Target, a DUF1330 domain-containing protein from Pseudomonadota: MKGYLVLDFSITDFNVFKEYIEKIPQFIHQHGGKYIVQGVVPETMEGDWSPERLVILEFPSPEKAKAFLKDPDAQPLFAIRHDSTKSQLILLKDATRALQYYRDQPVT

Starting antibody Fv, with heavy (HC) and light (LC) chains each numbered sequentially: VH: QVQLQESGAGLVKPSETLSLTCGVAGGSIEFKTWSWIRQPPGKGLEWIGEIYLLKIIVYNPSLKSRVTISVDTSKSQFSLKLSSVTAADTAVYYCARKSFTMKPSSYFAYWGQGTLVTVSS VL: DIQMTQSPSILSASVGDRVTITCRASQSVGNKLAWYQQKPGKAPTLVIYDATKLQSGVPSRFSGTESGTEFTLTISSLQPDDFATYYCQQDKNSPLTFGQGTKLEIK

The predicted pose of the binder on its target:
């Protein structure tokens, strides 16, 4: 069962943010994570939600995603992100229904 | 062992667009920082801009109005376009990659050989 | 923008000399400083990264120091292969900036 972190962010100070983007991938990989969506500028199709950039990370489990967020060695980088972005982060813990739906679809 | 190779026209007329491509071999183009750097003959090095994680592009403010950097992941290439060129844009153009070790370090360890672009009528 | 000022612009020296090239940043760059060697007609090659760390394959006679906003590149016993132009470069802030270069030439 996969875990997904969804980060909605806008960069307020790129020079501070640089260190985060250059270094955080190694911590993501150490916890088995990978980028599914790597900071794209999404297009709003309905409503007023208009993220400036969106990241989606996939982890082998929700527990691995939480372990990444709690990694003591990554905390200075998360502080950098908090100081250099306006960001919101959520965890999708029950991805089974979405993955099961696509796994059960006939491949054409 | 990553290998970088610049290609493109070596002669560009004033007011036209300079266009270069950097081919990347021996490694993934994704999740890297790719840069363009130039050097006018007999002069120092000037950073043009770079792509972070293929999605965040940062340009030198002195060139921002005229420069476009892009990446084509399917071809393992990234490109430079510089519009409205003048003789001041005559330079050797390098593509380069920042190197990231297991420890976070940021430096240009991988350079292409460089290509001279002359702006002349 | 962070300005990088190298000194001297030209350094004449003999084989065997100890030489020091200085680079001064206009504001703090932490250890986000690199040194490059460039020979005529060639691309730059990395010598020092993170201000003081020797790049793999670079001879141990090269070293770097950091003190506040002042950085040095030292060659302890100059060899014929070391005659080149040297550039410092900061990577703390965008735009990335290089020093103007120091040409190290044979006396």
């Amino acid at each position: 069962m996969k875990g997904y972190l969804v980060l909605d962010f806008s960069i307020t100070d790129f020079n501070v943010f640089k260190e985060y983007i250059e270094k955080i991938p190694q911590f993501i990989h150490q916890h088995g994570g990978k980028y599914i969506v790597q900071g794209v500028v999404p297009e709003t199709m309905e409503g007023d939600w208009s993220p400036e950039r969106l990241v989606i990370l996939e982890f082998p489990s929700p527990e691995k995603a939480k372990a990444f967020l709690k990694d003591p060695d990554a905390q200075p980088l998360f502080a950098i992100r908090h100081d250099s972005t306006k960001s919101q982060l959520i965890l999708l813990k029950d991805a089974t229904r979405a993955l099961q739906y696509y796994r059960d679809q006939p491949v054409t | 062992q990553v290998q970088l190779q610049e290609s493109g026209a070596g002669l560009v007329k004033p007011s036209e667009t300079l266009s270069l491509t950097c081919g990347v071999a021996g490694g993934s183009i994704e999740f890297k920082t790719w840069s363009w750097i130039r050097q006018p003959p007999g002069k120092g090095l000037e950073w043009i801009g770079e792509i972070y994680l293929l999605k965040i592009i940062v340009y030198n403010p002195s060139l921002k109005s005229r420069v476009t950097i892009s990446v084509d992941t399917s071809k393992s290439q990234f490109s430079l376009k510089l519009s409205s060129v003048t003789a001041a844009d005559t330079a050797v153009y390098y593509c380069a990659r920042k190197s990231f070790t297991m420890k976070p370090s940021s430096y240009f360890a991988y350079w292409g050989q460089g290509t001279l672009v002359t702006v002349s009528s | 923008d962070i300005q990088m000022t190298q000194s001297p612009s030209i350094l004449s020296a003999s084989v065997g000399d100890r030489v020091t090239i200085t680079c001064r940043a206009s504001q703090s760059v932490g250890n986000k400083l690199a040194w490059y060697q460039q020979k005529p007609g060639k691309a730059p090659t990395l010598v020092i990264y993170d201000a003081t760390k020797l790049q793999s394959g670079v001879p141990s006679r090269f070293s770097g120091t950091e003190s506040g906003t002042e950085f040095t590149l030292t060659i302890s016993s100059l060899q014929p292969d070391d005659f080149a132009t040297y550039y410092c470069q900061q990577d703390k802030n965008s735009p990335l900036t290089f020093g103007q270069g120091t040409k190290l030439e044979i006396k």

Every structure and binding outcome here is a computed prediction, not a measurement.

## Round 1: HC Y52Q/P104Y

Q: HC Y52 lies against target F14, K18, I21 and E22, hydrogen-bonding to E22, while HC P104 grazes target K23. Would Y52Q/P104Y hurt binding?

A: Yes, it's predicted to hurt badly. No reliable binding orientation emerges. Losing the well-connected tyrosine is the likelier cause, though neither mutation is tested alone.

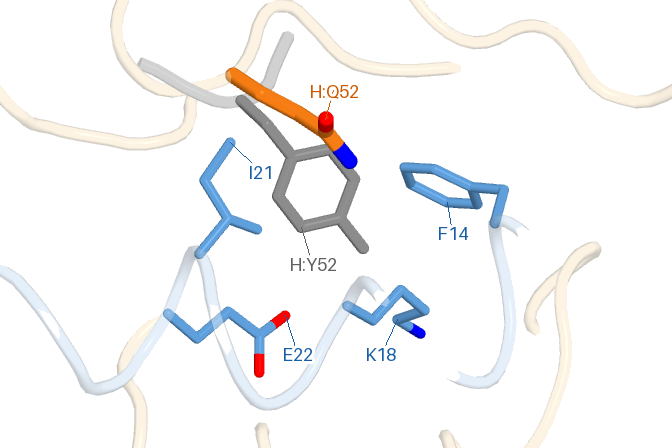
HC Y52Q overlaid on the parent pose, with the old side chain gray, the new one orange, and target F14, K18, I21 and E22 blue. The close-ups each come from a single predicted structure, whose polar contacts are dashed; some don't hold up in repeat predictions, and the text doesn't count them.

## Round 2: HC L53P

Q: HC L53 rests on target I21. How does L53P compare with the parent sequence?

A: It far outperforms it in predicted affinity and is carried forward. Proline keeps the I21 contact, HC F31 gains target P25 and H29, and HC T33 hydrogen-bonds to target E22. A stiffer CDR-H2 loop may seat its neighbors better against the target helix.

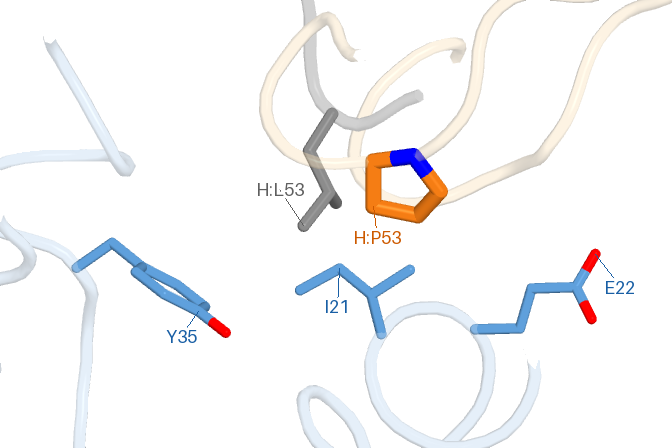
HC L53P with target I21, E22 and Y35.

## Round 3: HC M102Y/LC D91Y

Q: HC M102 contacts target Q26 and F27, and LC D91 forms a salt bridge and backbone hydrogen bond with target K18. Suppose both were tyrosine. Would the binder be poorer?

A: Yes, it's expected to be. HC Y102 keeps both partners, but LC Y91 retains only the backbone bond. The lost salt bridge may contribute, as may contacts lost at target K23.

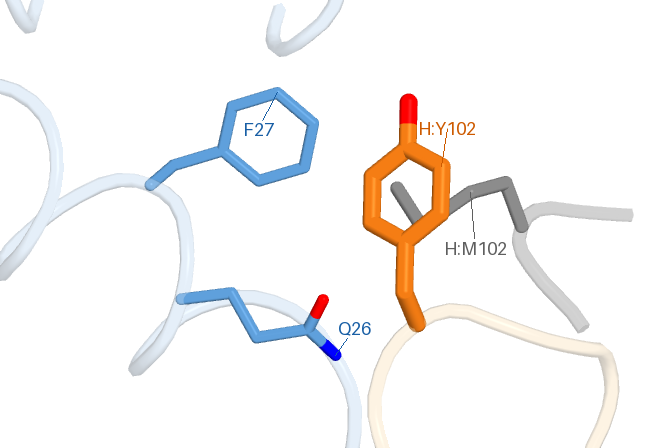
HC M102Y with target Q26 and F27, the parent overlaid on the new pose.

## Round 4: HC P53L/L54N

Q: HC P53 touches target I21, and HC L54 meets target I21, Y35 and Q38. Is P53L/L54N a gain in affinity?

A: No, predicted affinity drops sharply. HC L53 reaches target I21 and Y35, but the polar HC N54 only brushes target Q38. Undoing the proline could explain the drop alone, so asparagine's share is unclear.

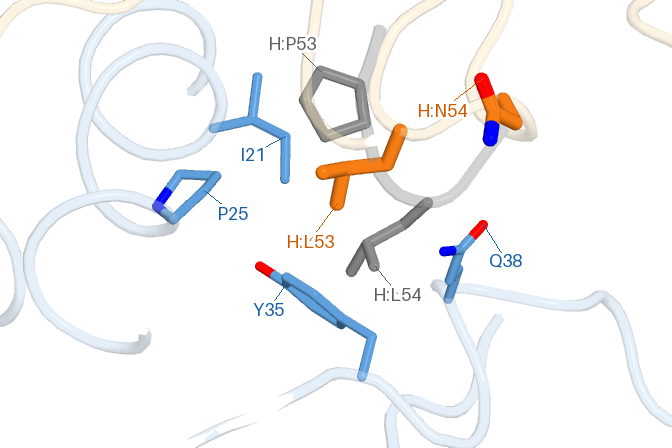
HC P53L/L54N with target I21, P25, Y35 and Q38, the parent overlaid on the new pose.

## Round 5: HC F31V/LC K32E

Q: HC F31 spans target P25, H29, Y35 and Q38, and LC K32 forms a salt bridge with target E19. What does F31V/K32E do to binding?

A: It weakens predicted binding. Valine reaches only P25 and Y35, and glutamate finds no lasting partner. Both the smaller side chain and the reversed charge plausibly contribute.

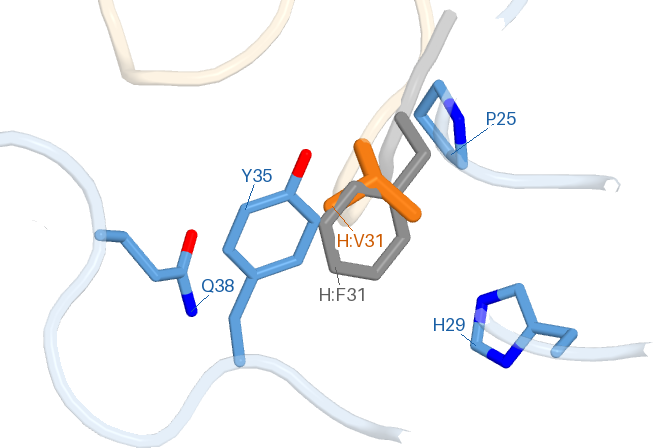
HC F31V with target P25, H29, Y35 and Q38.

## Round 6: LC S94Y

Q: LC S94 makes a backbone hydrogen bond with target N15. Would S94Y hurt how the binder sticks?

A: Yes, it's predicted to hurt greatly. Tyrosine contacts target F14 and N15 and hydrogen-bonds to target K18, but LC N93, HC M102 and HC K103 all lose contacts. The bulky ring may nudge the binder out of place.

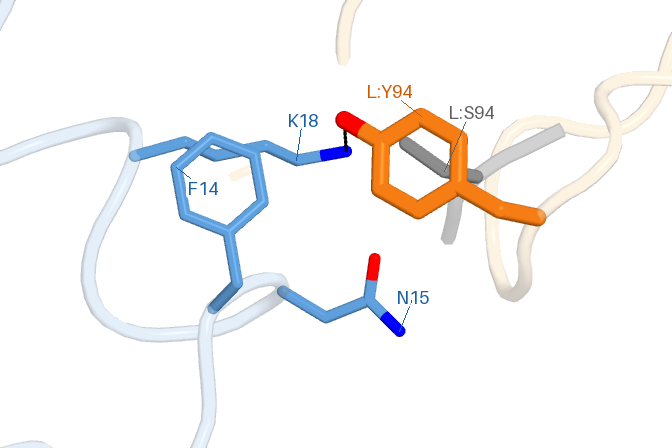
LC S94Y with target F14, N15 and K18.

## Round 7: HC L54K/P104A

Q: HC L54 sits against target I21, Y35 and Q38, while HC P104 skims target E19 and K23. How does L54K/P104A compare with the parent sequence?

A: It falls far short in the prediction, with no dependable pose. Placing lysine's charge on a largely nonpolar patch is a likely cost, although alanine's effect cannot be separated.

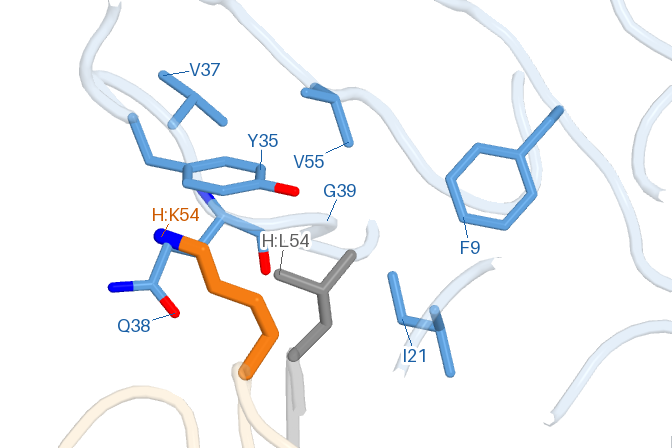
HC L54K overlaid on the parent pose, with target residues including I21, Y35 and Q38.

## Round 8: HC F100E/S106R

Q: HC F100 leans on target E22 and K23, and HC S106 just reaches that E22. With F100E/S106R, would the binder be poorer?

A: No, it's predicted to be better, and both mutations join the parent sequence. Glutamate makes no stable contact, while arginine lies along target K18 and E22 and forms a salt bridge with E22. That pairing may outweigh repulsion from K18.

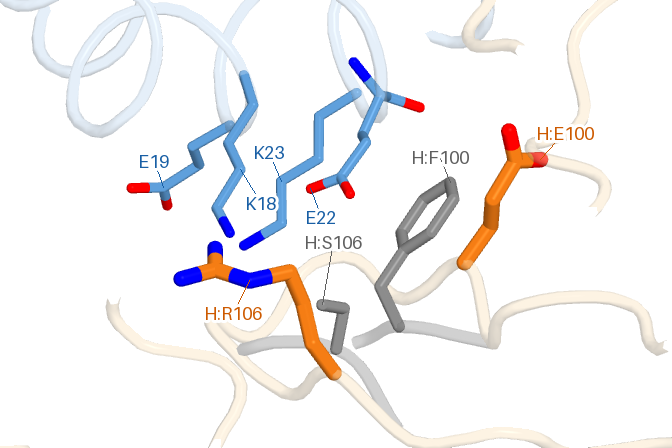
HC F100E/S106R with target K18, E19, E22 and K23.

## Round 9: HC P53I/T101D

Q: HC P53 contacts target I21, and HC T101 grazes target K23. Does P53I/T101D raise affinity?

A: No, it reduces computed affinity. Isoleucine still meets I21, aspartate has no steady partner, and HC M102 loses target F27. This fits a role for proline in shaping the loop, though aspartate may share the blame.

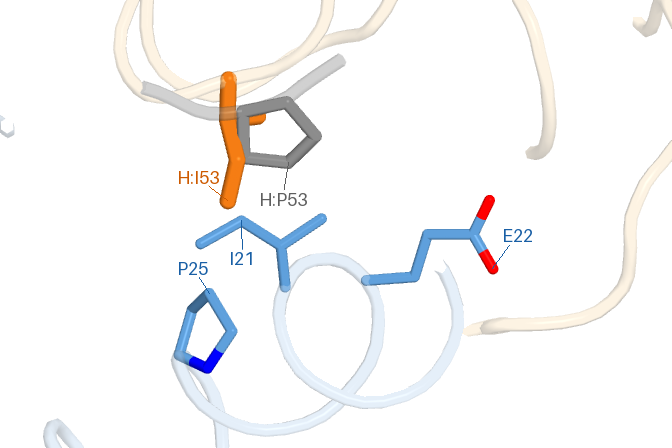
HC P53I with target I21, E22 and P25.

## Round 10: HC L54M

Q: HC L54 now rests against target Y35 and Q38. What does L54M do to binding?

A: It greatly weakens modelled binding. Methionine touches target I21 and Y35, but both it and HC F31 lose Q38. Leucine's branched shape may matter here as well as its hydrophobicity.

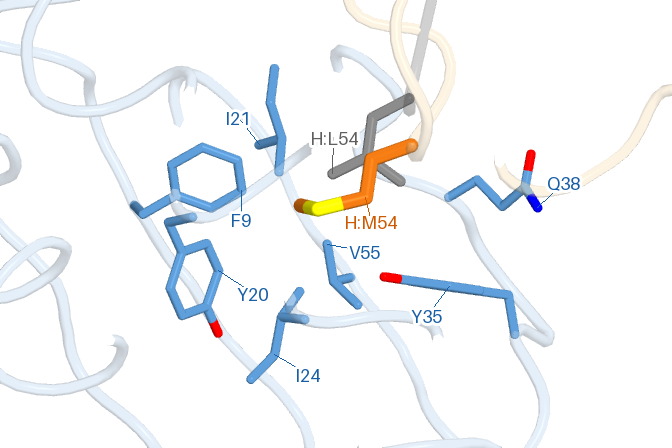
HC L54M with target residues including I21, Y35 and Q38.

## Round 11: LC L96F

Q: LC L96 lightly touches target K18. Would L96F hurt binding?

A: No, little effect is predicted, and the parent sequence stays. The ring settles against K18, and HC T33 and T101 gain hydrogen bonds, but LC D91 loses its salt bridge and backbone bond to that lysine. The changes may cancel.

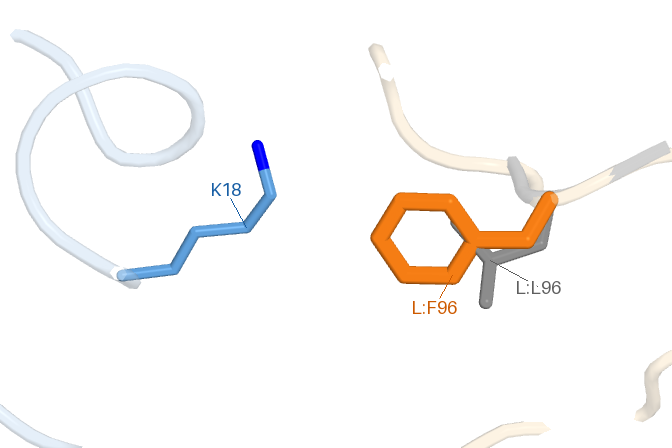
LC L96F with target K18.

## Round 12: HC K98N/P104Q

Q: HC K98 only brushes target E22, as HC P104 does target E19 and K23. How does K98N/P104Q compare with the parent sequence?

A: It falls short in predicted affinity. Asparagine still grazes E22, and glutamine has no lasting contact. These small shifts don't explain the result, though removing positive charge near E22 could matter.

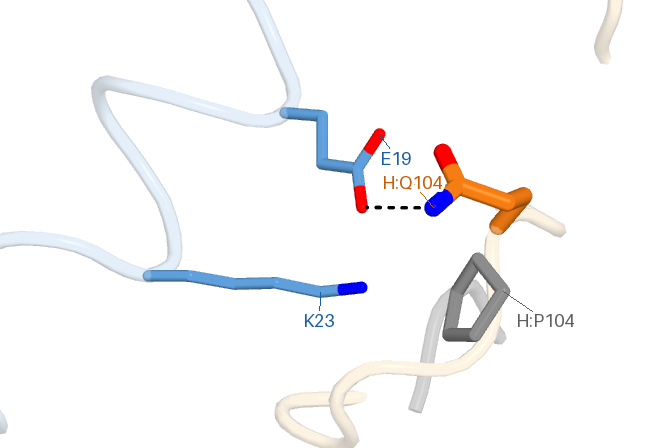
HC P104Q with target E19 and K23.

## Round 13: HC E100F/LC N93S

Q: HC E100 has no stable target partner, and LC N93 lies against target N15. Suppose E100F/N93S were present. Would the binder be poorer?

A: Yes, poorer in the prediction. Phenylalanine scarcely reaches target E22, and serine trades packing against N15 for a hydrogen bond. That may be a poor exchange, or glutamate may help indirectly.

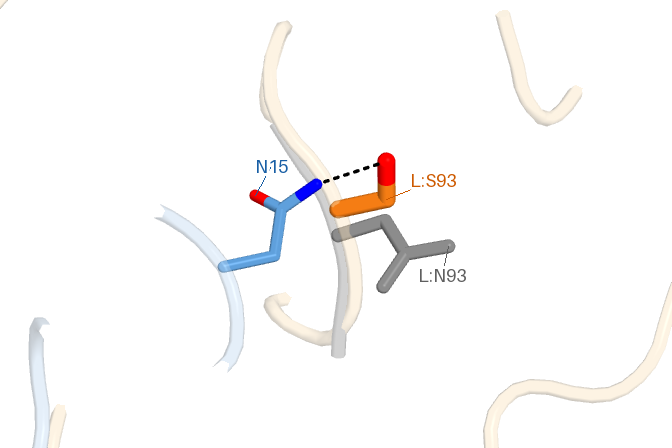
LC N93S with target N15.

## Round 14: HC P104T/LC S94T

Q: HC P104 skims target E19 and K23, and LC S94 has a backbone hydrogen bond with target N15. Is P104T/S94T a gain in affinity?

A: Yes, predicted affinity improves, and both mutations are kept. HC T104 only grazes K23, while LC T94 keeps the backbone bond and adds a side-chain hydrogen bond to N15. Gaining that bond without tyrosine's bulk may help, though neither mutation is isolated.

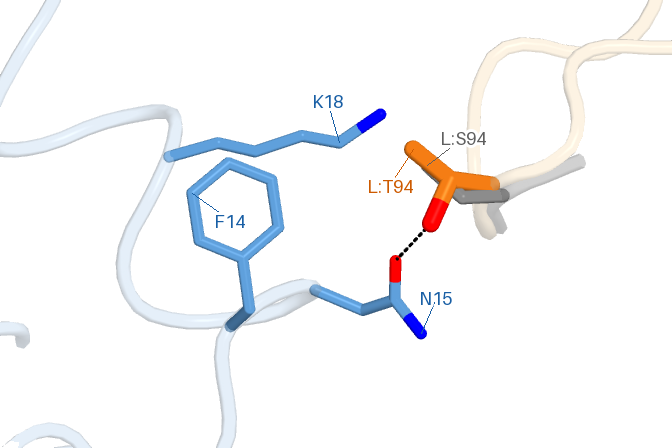
LC S94T with target F14, N15 and K18.

## Round 15: HC F31W/I56V

Q: HC F31 covers target P25, H29, Y35 and Q38, and HC I56 touches target F14. What does F31W/I56V do to binding?

A: It weakens predicted binding. Both positions keep their partners, so their contacts offer no explanation. HC R106 now sits near the like-charged target K18, a possible cost.

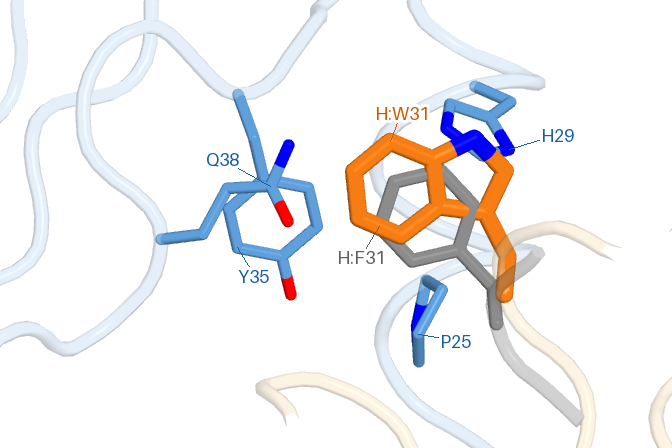
HC F31W with target P25, H29, Y35 and Q38.

## Round 16: HC F31G

Q: The HC F31 ring lies across target P25, H29, Y35 and Q38. Would F31G hurt binding?

A: Yes, it's predicted to hurt. Glycine keeps only a faint contact with P25. HC P53 and L54 gain contacts, but apparently too little to replace the ring.

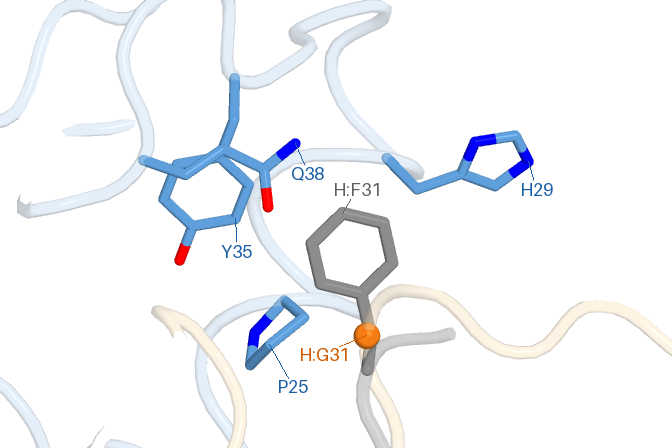
HC F31G with target P25, H29, Y35 and Q38.

## Round 17: HC Y52L/I56E

Q: HC Y52 contacts target F14, K18, I21 and E22, and HC I56 shares that F14. How does Y52L/I56E compare with the parent sequence?

A: It falls far short in predicted affinity, and no trustworthy pose emerges. Removing the aromatic ring and placing a charge beside F14 could each disrupt this patch.

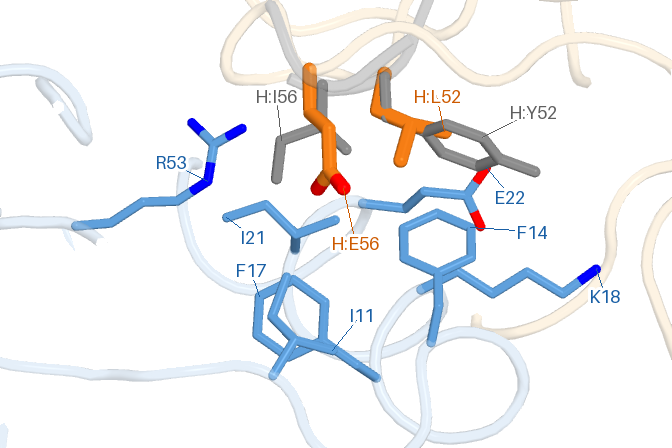
HC Y52L/I56E overlaid on the parent pose, with target residues including F14, K18, I21 and E22.

## What the predictions favor

The best design comes from round 14 and carries HC L53P/F100E/P104T/S106R and LC S94T. It is predicted to bind far better than the start, with moderate confidence in its modelled interface.

Final sequence: VH: QVQLQESGAGLVKPSETLSLTCGVAGGSIEFKTWSWIRQPPGKGLEWIGEIYPLKIIVYNPSLKSRVTISVDTSKSQFSLKLSSVTAADTAVYYCARKSETMKTSRYFAYWGQGTLVTVSS VL: DIQMTQSPSILSASVGDRVTITCRASQSVGNKLAWYQQKPGKAPTLVIYDATKLQSGVPSRFSGTESGTEFTLTISSLQPDDFATYYCQQDKNTPLTFGQGTKLEIK

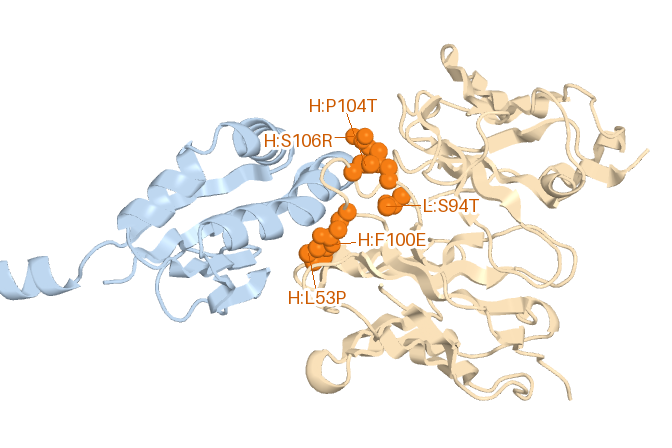
The final complex, with the target pale blue, the binder pale orange and side chains that differ from the start as orange spheres.

The predictions favor closely fitted packing from target F14 and I21 across to Y35 and Q38. That means phenylalanine at HC 31, tyrosine at HC 52, proline at HC 53 and leucine at HC 54, with nonpolar HC I56 and V58 against target F14. Single mutations support the choices at HC 31, 53 and 54, while the rest rely on paired changes or contacts alone.

Around this core, they favor complementary polar groups: HC T33, K98 and R106 near target E22, acidic LC D91 at target K18, and LC N93 and a small hydroxyl side chain at LC 94 beside target N15.

They argue against methionine at HC 54, a bulky ring at LC 94 and stripping the ring from HC 31. Paired mutations also caution against replacing HC Y52 or putting charge at HC 54 or 56. A new contact is best judged alongside those it displaces.